Researcher: The target is the P2-like prophage tail protein X-like protein from Pseudomonadota: MATYRAKEGEMVDEICQLYYGRTQGVVERVYAANRGLAALGPRLPAGTLVELPEVEGEVVESRRVKVPWSQEQ

The starting antibody Fv, numbered sequentially along each chain, is: VH: QVQLVQSGAEVKKPGASVKVSCKASGYTSTDFLIHWVRQAPGQGLEWMGYIFFKNGVTKYNEKFKGKATMTSDTSASTAYMELSSLRSDDTAVYYCARSTLPSFAFEYWGQGTTVTVSS VL: DIVMTQSPSTLSASVGDRVTITCKASQSVSIYVAWYQQKPGKAPKLLISDASNLQSGVPSRFSGSGSGTEFTLTISSLQPDDFATYFCQQDYSNPLTFGQGTKLEIK

This is the structural model for those sequences.
């Protein structure tokens, strides 16, 4: 588990993008590991310590992507 | 011991590009940021941005977007910064520096790479 | 961008003097200020983090203080090895910014 110190106005999804390289499957784990973080609002005060949990192996989720131009067969 | 060793001095003509390397050694974890800092002759220090060494995610100072491109290669233990469309006012010493999360203080610095742009 | 303004720009002092360099932020940066020493032809060296935390290997004659908008670096008894340029830097918000530097000259 690593710790990140937020810069003024950073958001949890930005921190997840930096540390994990993604937001999908990790943002919820970060909120679960940090009691009261959601109550601080979307933009964090500088100095907020954010614990960054280890993700159990690779997060596997469905790769069903719908774009306006795609068709399902 | 953590060390950062940069590539040697470069002399370039206007319009060219240059790629500066920063080889990191002596670390046990890749949970660190490599920052790039520029110092023009007789001037102060300007932060250009960072790259998270582990995954290559970058944050740029807006002033240097489009001028600088930062990359990393963990298998070679090296971070890179490429400067494009060089002009004479890009003449400076370019430093890489490391911070280790959660801190953003620059604990380790490379020796600097002088880039000279002249016609 | 947060502007960090150092004073004085140049400071002359004698060996043994107590020297204070000031850094003022254009807005509050809490405690998130670092101080660096740079000698001619060399990379900067980190002295102080988080306003007051002395880095390992830095002589105890160096100290830092401050919070909010005003920060100081103090050398309690100036030594010949201390002539250099000193920079403050905030890491409160992006982009990270440095002060313009203070050149310390030894008489």
């Amino acid at each position: 588990m690593a710790t990140y110190r937020a810069k003024e106005g950073e958001m949890v999804d930005e921190i997840c993008q930096l540390y994990y390289g993604r937001t999908q499957g990790v943002v919820e784990r970060v909120y679960a590991a940090n009691r009261g973080l959601a109550a601080l609002g979307p933009r964090l005060p500088a100095g907020t310590l954010v614990e960054l949990p280890e993700v159990e192996g690779e997060v596997v989720e469905s790769r069903r992507v719908k774009v306006p131009w795609s068709q399902e067969q | 011991q953590v060390q950062l060793v940069q590539s040697g001095a470069e002399v370039k003509k206007p319009g060219a590009s240059v790629k500066v390397s920063c080889k990191a050694s002596g670390y046990t974890s890749t949970d660190f940021l490599i920052h790039w800092v520029r110092q023009a002759p007789g001037q102060g220090l300007e932060w250009m941005g960072y790259i998270f060494f582990k995954n290559g995610v970058t944050k740029y100072n807006e002033k240097f977007k489009g001028k600088a491109t930062m990359t990393s290669d963990t298998s070679a233990s090296t971070a890179y910064m490429e400067l494009s469309s060089l002009r004479s006012d890009d003449t400076a010493v370019y430093y890489c520096a490391r911070s280790t999360l959660p801190s953003f203080a620059f604990e380790y610095w490379g020796q600097g790479t002088t880039v000279t742009v002249s016609s | 961008d947060i502007v960090m303004t150092q004073s004085p720009s140049t400071l002359s002092a004698s060996v043994g003097d107590r020297v204070t360099i000031t850094c003022k932020a254009s807005q509050s940066v809490s405690i998130y200020v670092a101080w660096y020493q740079q000698k001619p032809g060399k990379a900067p060296k980190l002295l102080i983090s988080d306003a007051s935390n002395l880095q390992s290997g830095v002589p105890s004659r160096f100290s830092g203080s401050g919070s909010g908008t005003e920060f100081t670096l103090t050398i309690s008894s100036l030594q010949p090895d201390d002539f250099a340029t000193y920079f403050c830097q905030q890491d409160y918000s992006n982009p990270l910014t440095f002060g313009q530097g203070t050149k310390l000259e030894i008489k």

Modeller: All structures and outcomes here are computed predictions, not laboratory measurements.

Researcher: The first round is light-chain Leu96→Phe. The leucine rests against target Lys7. What happens?

Modeller: Predicted binding is sharply reduced, so the starting design remains the running best. No reliable binding arrangement emerges, which leaves the cause uncertain. A large, wholly nonpolar ring may fit poorly beside that lysine.

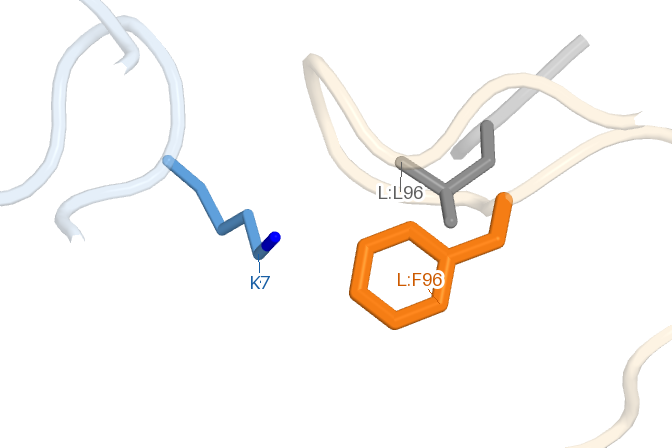
Light-chain Leu96→Phe beside target Lys7, with the old side chain gray, the new one orange and the target blue. These views use one predicted model apiece and draw its polar contacts as dashes; only those that persist from model to model count as bonds in the text.

Researcher: Heavy-chain Asn55 hydrogen-bonds to the backbone of target Leu18 and Tyr19, in a helix. What about Asn55→Gln?

Modeller: The modelled interaction gets weaker. Glutamine touches target Tyr19 and bonds to its backbone, but loses the bond to Leu18. Heavy-chain Phe52 gains contact with target Tyr4 without making up the difference. The extra methylene probably misplaces the amide for making both bonds.

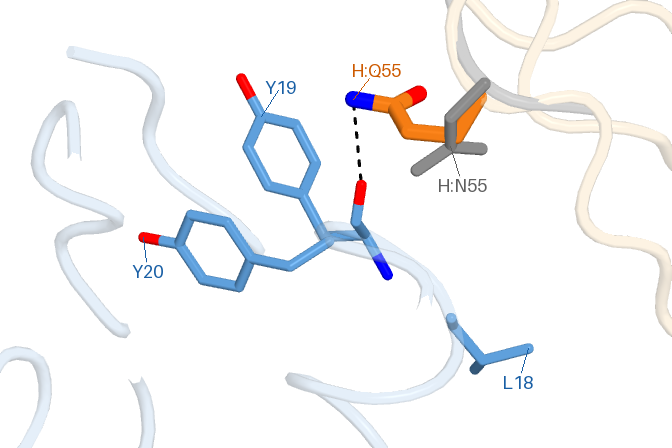
Heavy-chain Asn55→Gln near target Leu18, Tyr19 and Tyr20, with the old binder superimposed on the new pose.

Researcher: And heavy-chain Asn55→Tyr, against that same stretch of backbone?

Modeller: That is predicted to be damaging, and asparagine stays. The variant cannot be placed with confidence, but a bulky phenol seems unlikely to reproduce the short amide's hydrogen bonds.

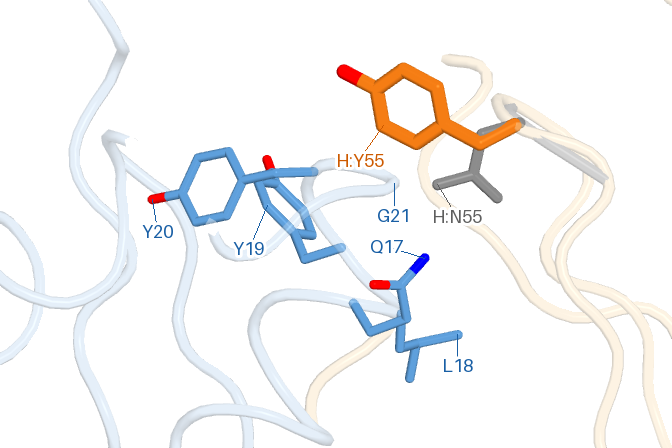
Heavy-chain Asn55→Tyr overlaid on the earlier pose, near target residues Gln17 through Gly21.

Researcher: Light-chain Asp91 forms a salt bridge with target Arg5, on a strand. How does Asp91→Trp fare?

Modeller: It is predicted to destabilize the complex severely and is dropped. There is no dependable pose to inspect. Tryptophan removes the arginine's negative partner and adds considerable bulk, and either could be responsible.

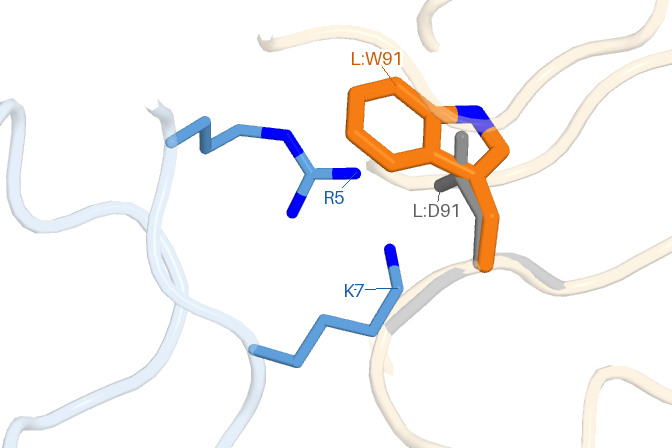
Light-chain Asp91→Trp overlaid on the earlier pose, near target Arg5 and Lys7.

Researcher: Heavy-chain Asp31 touches target Tyr19 and hydrogen-bonds to it. What does Asp31→Val do?

Modeller: Predicted binding is reduced, so aspartate is retained. Valine only grazes the tyrosine. Its side chain cannot accept a hydrogen bond as a carboxylate can, which probably accounts for the loss.

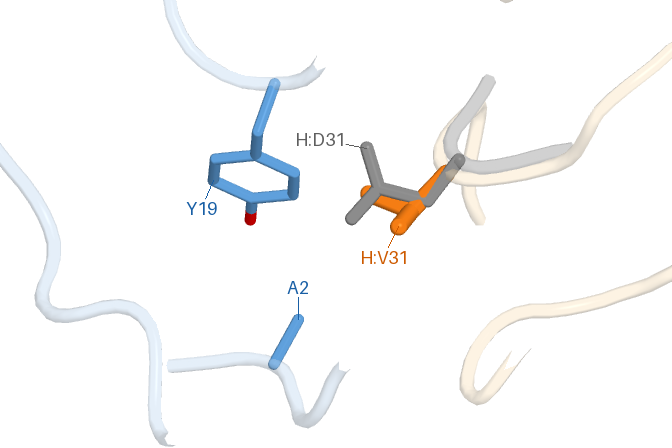
Heavy-chain Asp31→Val with target Ala2 and Tyr19.

Researcher: Back at the leucine that touches target Lys7, what comes of light-chain Leu96→His?

Modeller: It is predicted to be tolerated, with no clear gain, so leucine stays. Histidine lies against target Lys7 and hydrogen-bonds to it. Light-chain Asn94 also bonds to that lysine, and heavy-chain Phe104 reaches target Arg5. This smaller, polar ring may suit the site better than phenylalanine, while the cost of pulling polar groups from water may cancel the new bonds.

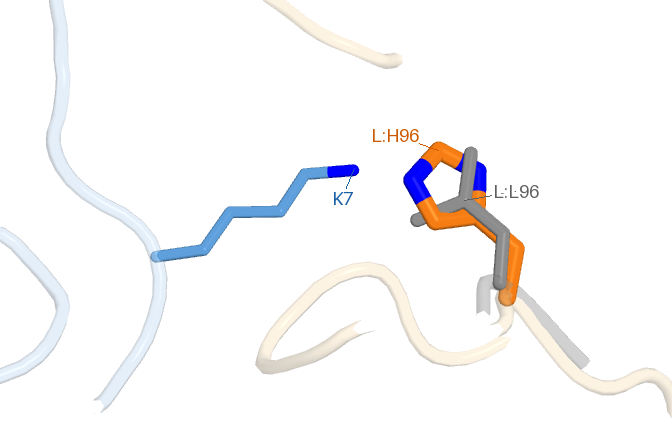
Light-chain Leu96→His beside target Lys7.

Researcher: Light-chain Tyr32 lies against target Arg5 and the loop residues Ala46 and Gly47. What is the result of Tyr32→Glu?

Modeller: The modelled interaction gets weaker, and the change is set aside. The binding geometry is uncertain. Although glutamate could in principle pair with the arginine, its charge apparently cannot replace the broad surface of a ring.

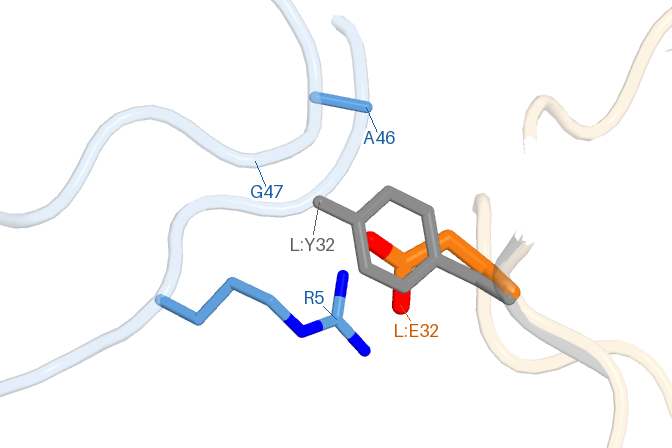
Light-chain Tyr32→Glu overlaid on the earlier pose, near target Arg5, Ala46 and Gly47.

Researcher: And light-chain Tyr32→Phe, on that same patch?

Modeller: Predicted binding is improved, and this becomes the running best. Phenylalanine keeps the contacts with target Arg5, Ala46 and Gly47, suggesting that the ring is what matters. The contacts alone do not explain why removing the hydroxyl helps.

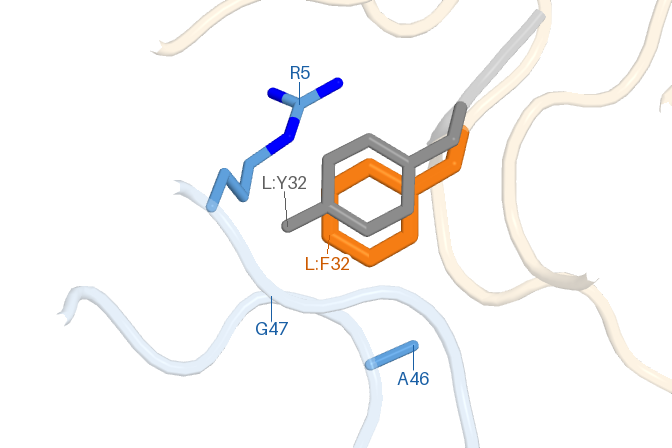
Light-chain Tyr32→Phe with target Arg5, Ala46 and Gly47.

Researcher: With light-chain Phe32 in place, the next round is heavy-chain Leu101→Val, in CDR-H3. The leucine contacts target Tyr4 and Tyr19.

Modeller: The change is predicted to destabilize the complex and is not kept. Valine still touches both tyrosines, but neighbouring heavy-chain Pro102 loses contact with target Tyr4. A shorter side chain that branches close to the backbone may shift how the loop sits.

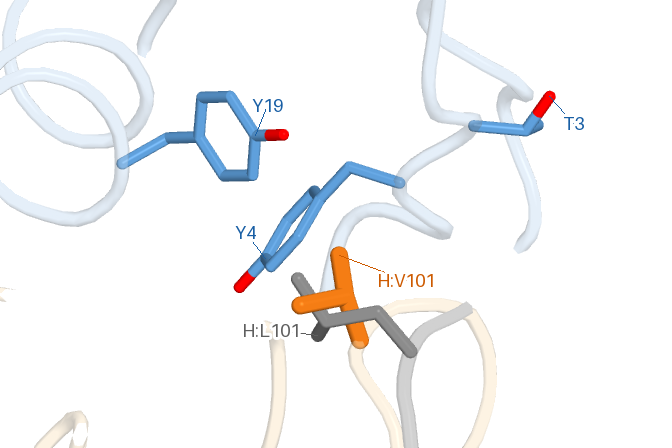
Heavy-chain Leu101→Val with target Thr3, Tyr4 and Tyr19.

Researcher: Light-chain Asn94 touches target Lys7, in a loop. What follows from Asn94→Tyr?

Modeller: The modelled interaction gets stronger, and the change joins the running best. Tyrosine keeps the contact with target Lys7, also rests against Glu10, and hydrogen-bonds to Tyr4 and Glu10. Its length probably carries the hydroxyl to partners that asparagine cannot reach.

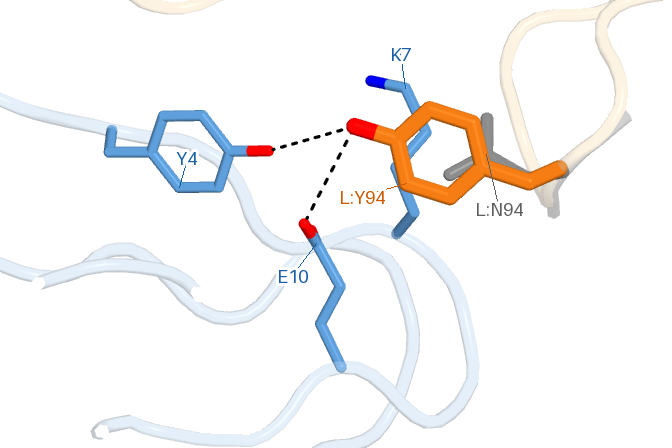
Light-chain Asn94→Tyr with target Tyr4, Lys7 and Glu10.

Researcher: Heavy-chain Val57 sits against target Leu18. How does Val57→Ala compare?

Modeller: Predicted binding is essentially unchanged, and the running best keeps valine. Alanine still reaches target Leu18, so the extra methyl groups of valine appear to contribute little.

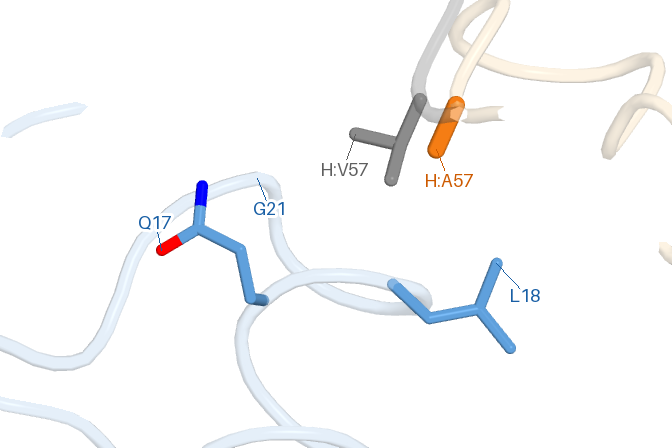
Heavy-chain Val57→Ala with target Gln17, Leu18 and Gly21.

Researcher: In the running best, heavy-chain Pro102 touches target Thr3 and Tyr4 and shares a backbone-to-backbone hydrogen bond with Arg5. What about Pro102→Ile?

Modeller: This is predicted to stabilize the complex and is carried forward. Isoleucine lies against target Thr3 and Arg5, and its backbone hydrogen-bonds to that arginine. Heavy-chain Leu101 gains a backbone-to-backbone bond with target Arg5, and heavy-chain Lys54 gains a hydrogen bond to target Tyr19. Releasing proline's ring constraint may let the loop settle along the target strand, though the new side-chain packing could also contribute.

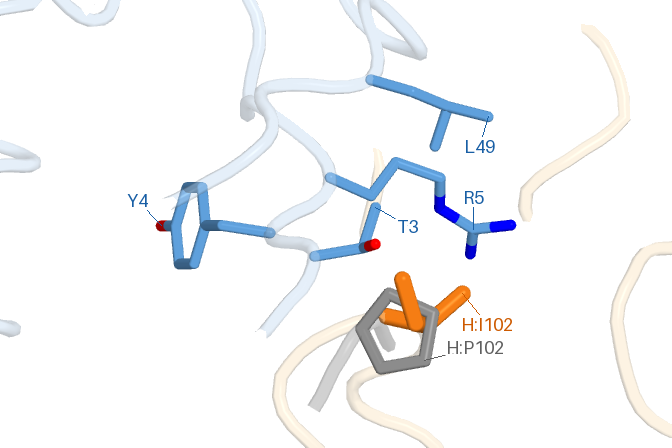
Heavy-chain Pro102→Ile with target Thr3, Tyr4, Arg5 and Leu49.

Researcher: Heavy-chain Phe52 presses on target Leu18 and Tyr19. What does Phe52→Ile do?

Modeller: The modelled interaction gets much weaker, so phenylalanine remains. Isoleucine touches target Leu18 but no longer Tyr19. Heavy-chain Lys54 now leans on that tyrosine, while heavy-chain Phe104 loses target Tyr4. Hydrophobicity alone seems insufficient here, and spanning both helix residues probably takes a flat ring.

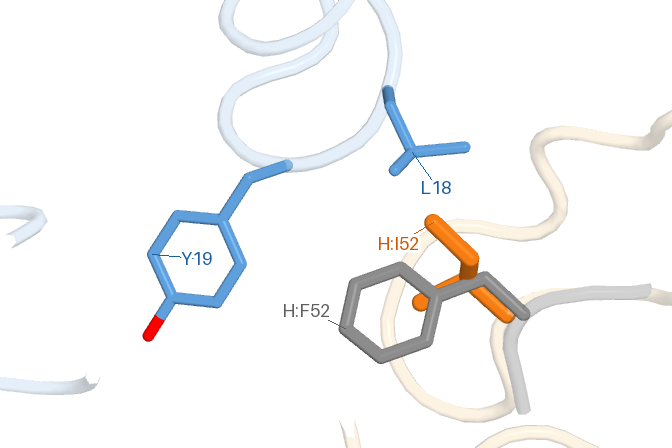
Heavy-chain Phe52→Ile with target Leu18 and Tyr19.

Researcher: And heavy-chain Phe52→Tyr, facing the same pair?

Modeller: Predicted binding is about the same, and the running best stands. Tyrosine contacts both residues, supporting the case for a ring. However, heavy-chain Asp31 loses its packing and hydrogen bond with target Tyr19, and heavy-chain Lys54 loses its bond there too. Why those losses cost so little is not clear from the contacts.

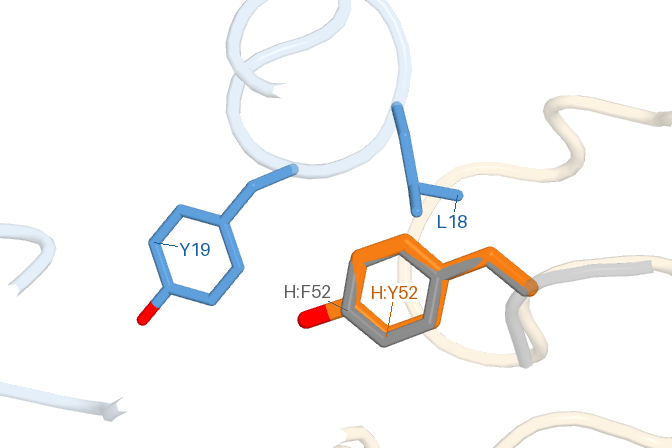
Heavy-chain Phe52→Tyr with target Leu18 and Tyr19.

Researcher: Light-chain Val33 has no consistent contact with the target. What happens with Val33→Leu?

Modeller: It is predicted to be tolerated but brings no advantage, so valine stays. Leucine makes no lasting contact either, which probably explains the lack of effect.

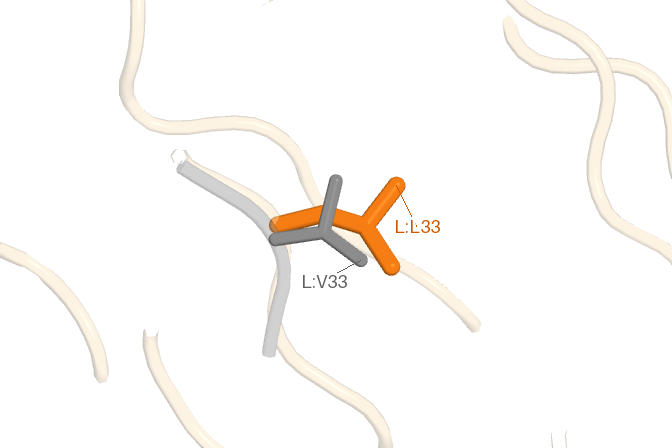
Light-chain Val33→Leu, with no target residue near enough to be drawn.

Researcher: Which design is best overall?

Modeller: The one combining light-chain Tyr32→Phe/Asn94→Tyr with heavy-chain Pro102→Ile. Its predicted binding is greatly improved over the start, and its interface is modelled with confidence. Its sequence is: VH: QVQLVQSGAEVKKPGASVKVSCKASGYTSTDFLIHWVRQAPGQGLEWMGYIFFKNGVTKYNEKFKGKATMTSDTSASTAYMELSSLRSDDTAVYYCARSTLISFAFEYWGQGTTVTVSS VL: DIVMTQSPSTLSASVGDRVTITCKASQSVSIFVAWYQQKPGKAPKLLISDASNLQSGVPSRFSGSGSGTEFTLTISSLQPDDFATYFCQQDYSYPLTFGQGTKLEIK

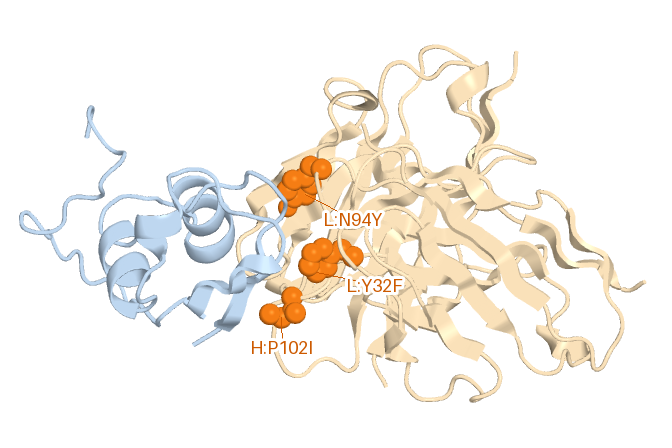
The whole final complex, with the target pale blue, the binder pale orange and the side chains that differ from the start as orange spheres.

Researcher: What does this target want from a binder?

Modeller: At the target helix bearing Leu18 and Tyr19, the predictions favor an aromatic ring at heavy-chain position 52, the short amide of heavy-chain Asn55 for backbone bonding, and aspartate over valine at heavy-chain position 31. Heavy-chain Tyr50, Lys54 and Val57 complete this patch, and the last can shrink to alanine.

Along the target strand from Thr3 to Arg5, they favor sizeable aliphatic residues, heavy-chain Leu101 and Ile102, that supply both packing and backbone hydrogen bonds. Heavy-chain Phe104 adds contacts with target Tyr4 and Lys7. Target Arg5 is best met by a nonpolar ring at light-chain position 32, together with the negative charge of light-chain Asp91. Light-chain Asp50 also forms a salt bridge with it in the best design.

At the target loop from Lys7 to Glu10, they favor the long reach and hydroxyl of light-chain Tyr94, alongside light-chain Tyr92, which hydrogen-bonds to target Glu8.

The predictions argue most strongly against tryptophan at light-chain position 91, phenylalanine at light-chain position 96 and isoleucine at heavy-chain position 52. They also discourage enlarging heavy-chain Asn55, shortening heavy-chain Leu101, or trading the ring at light-chain position 32 for an acid.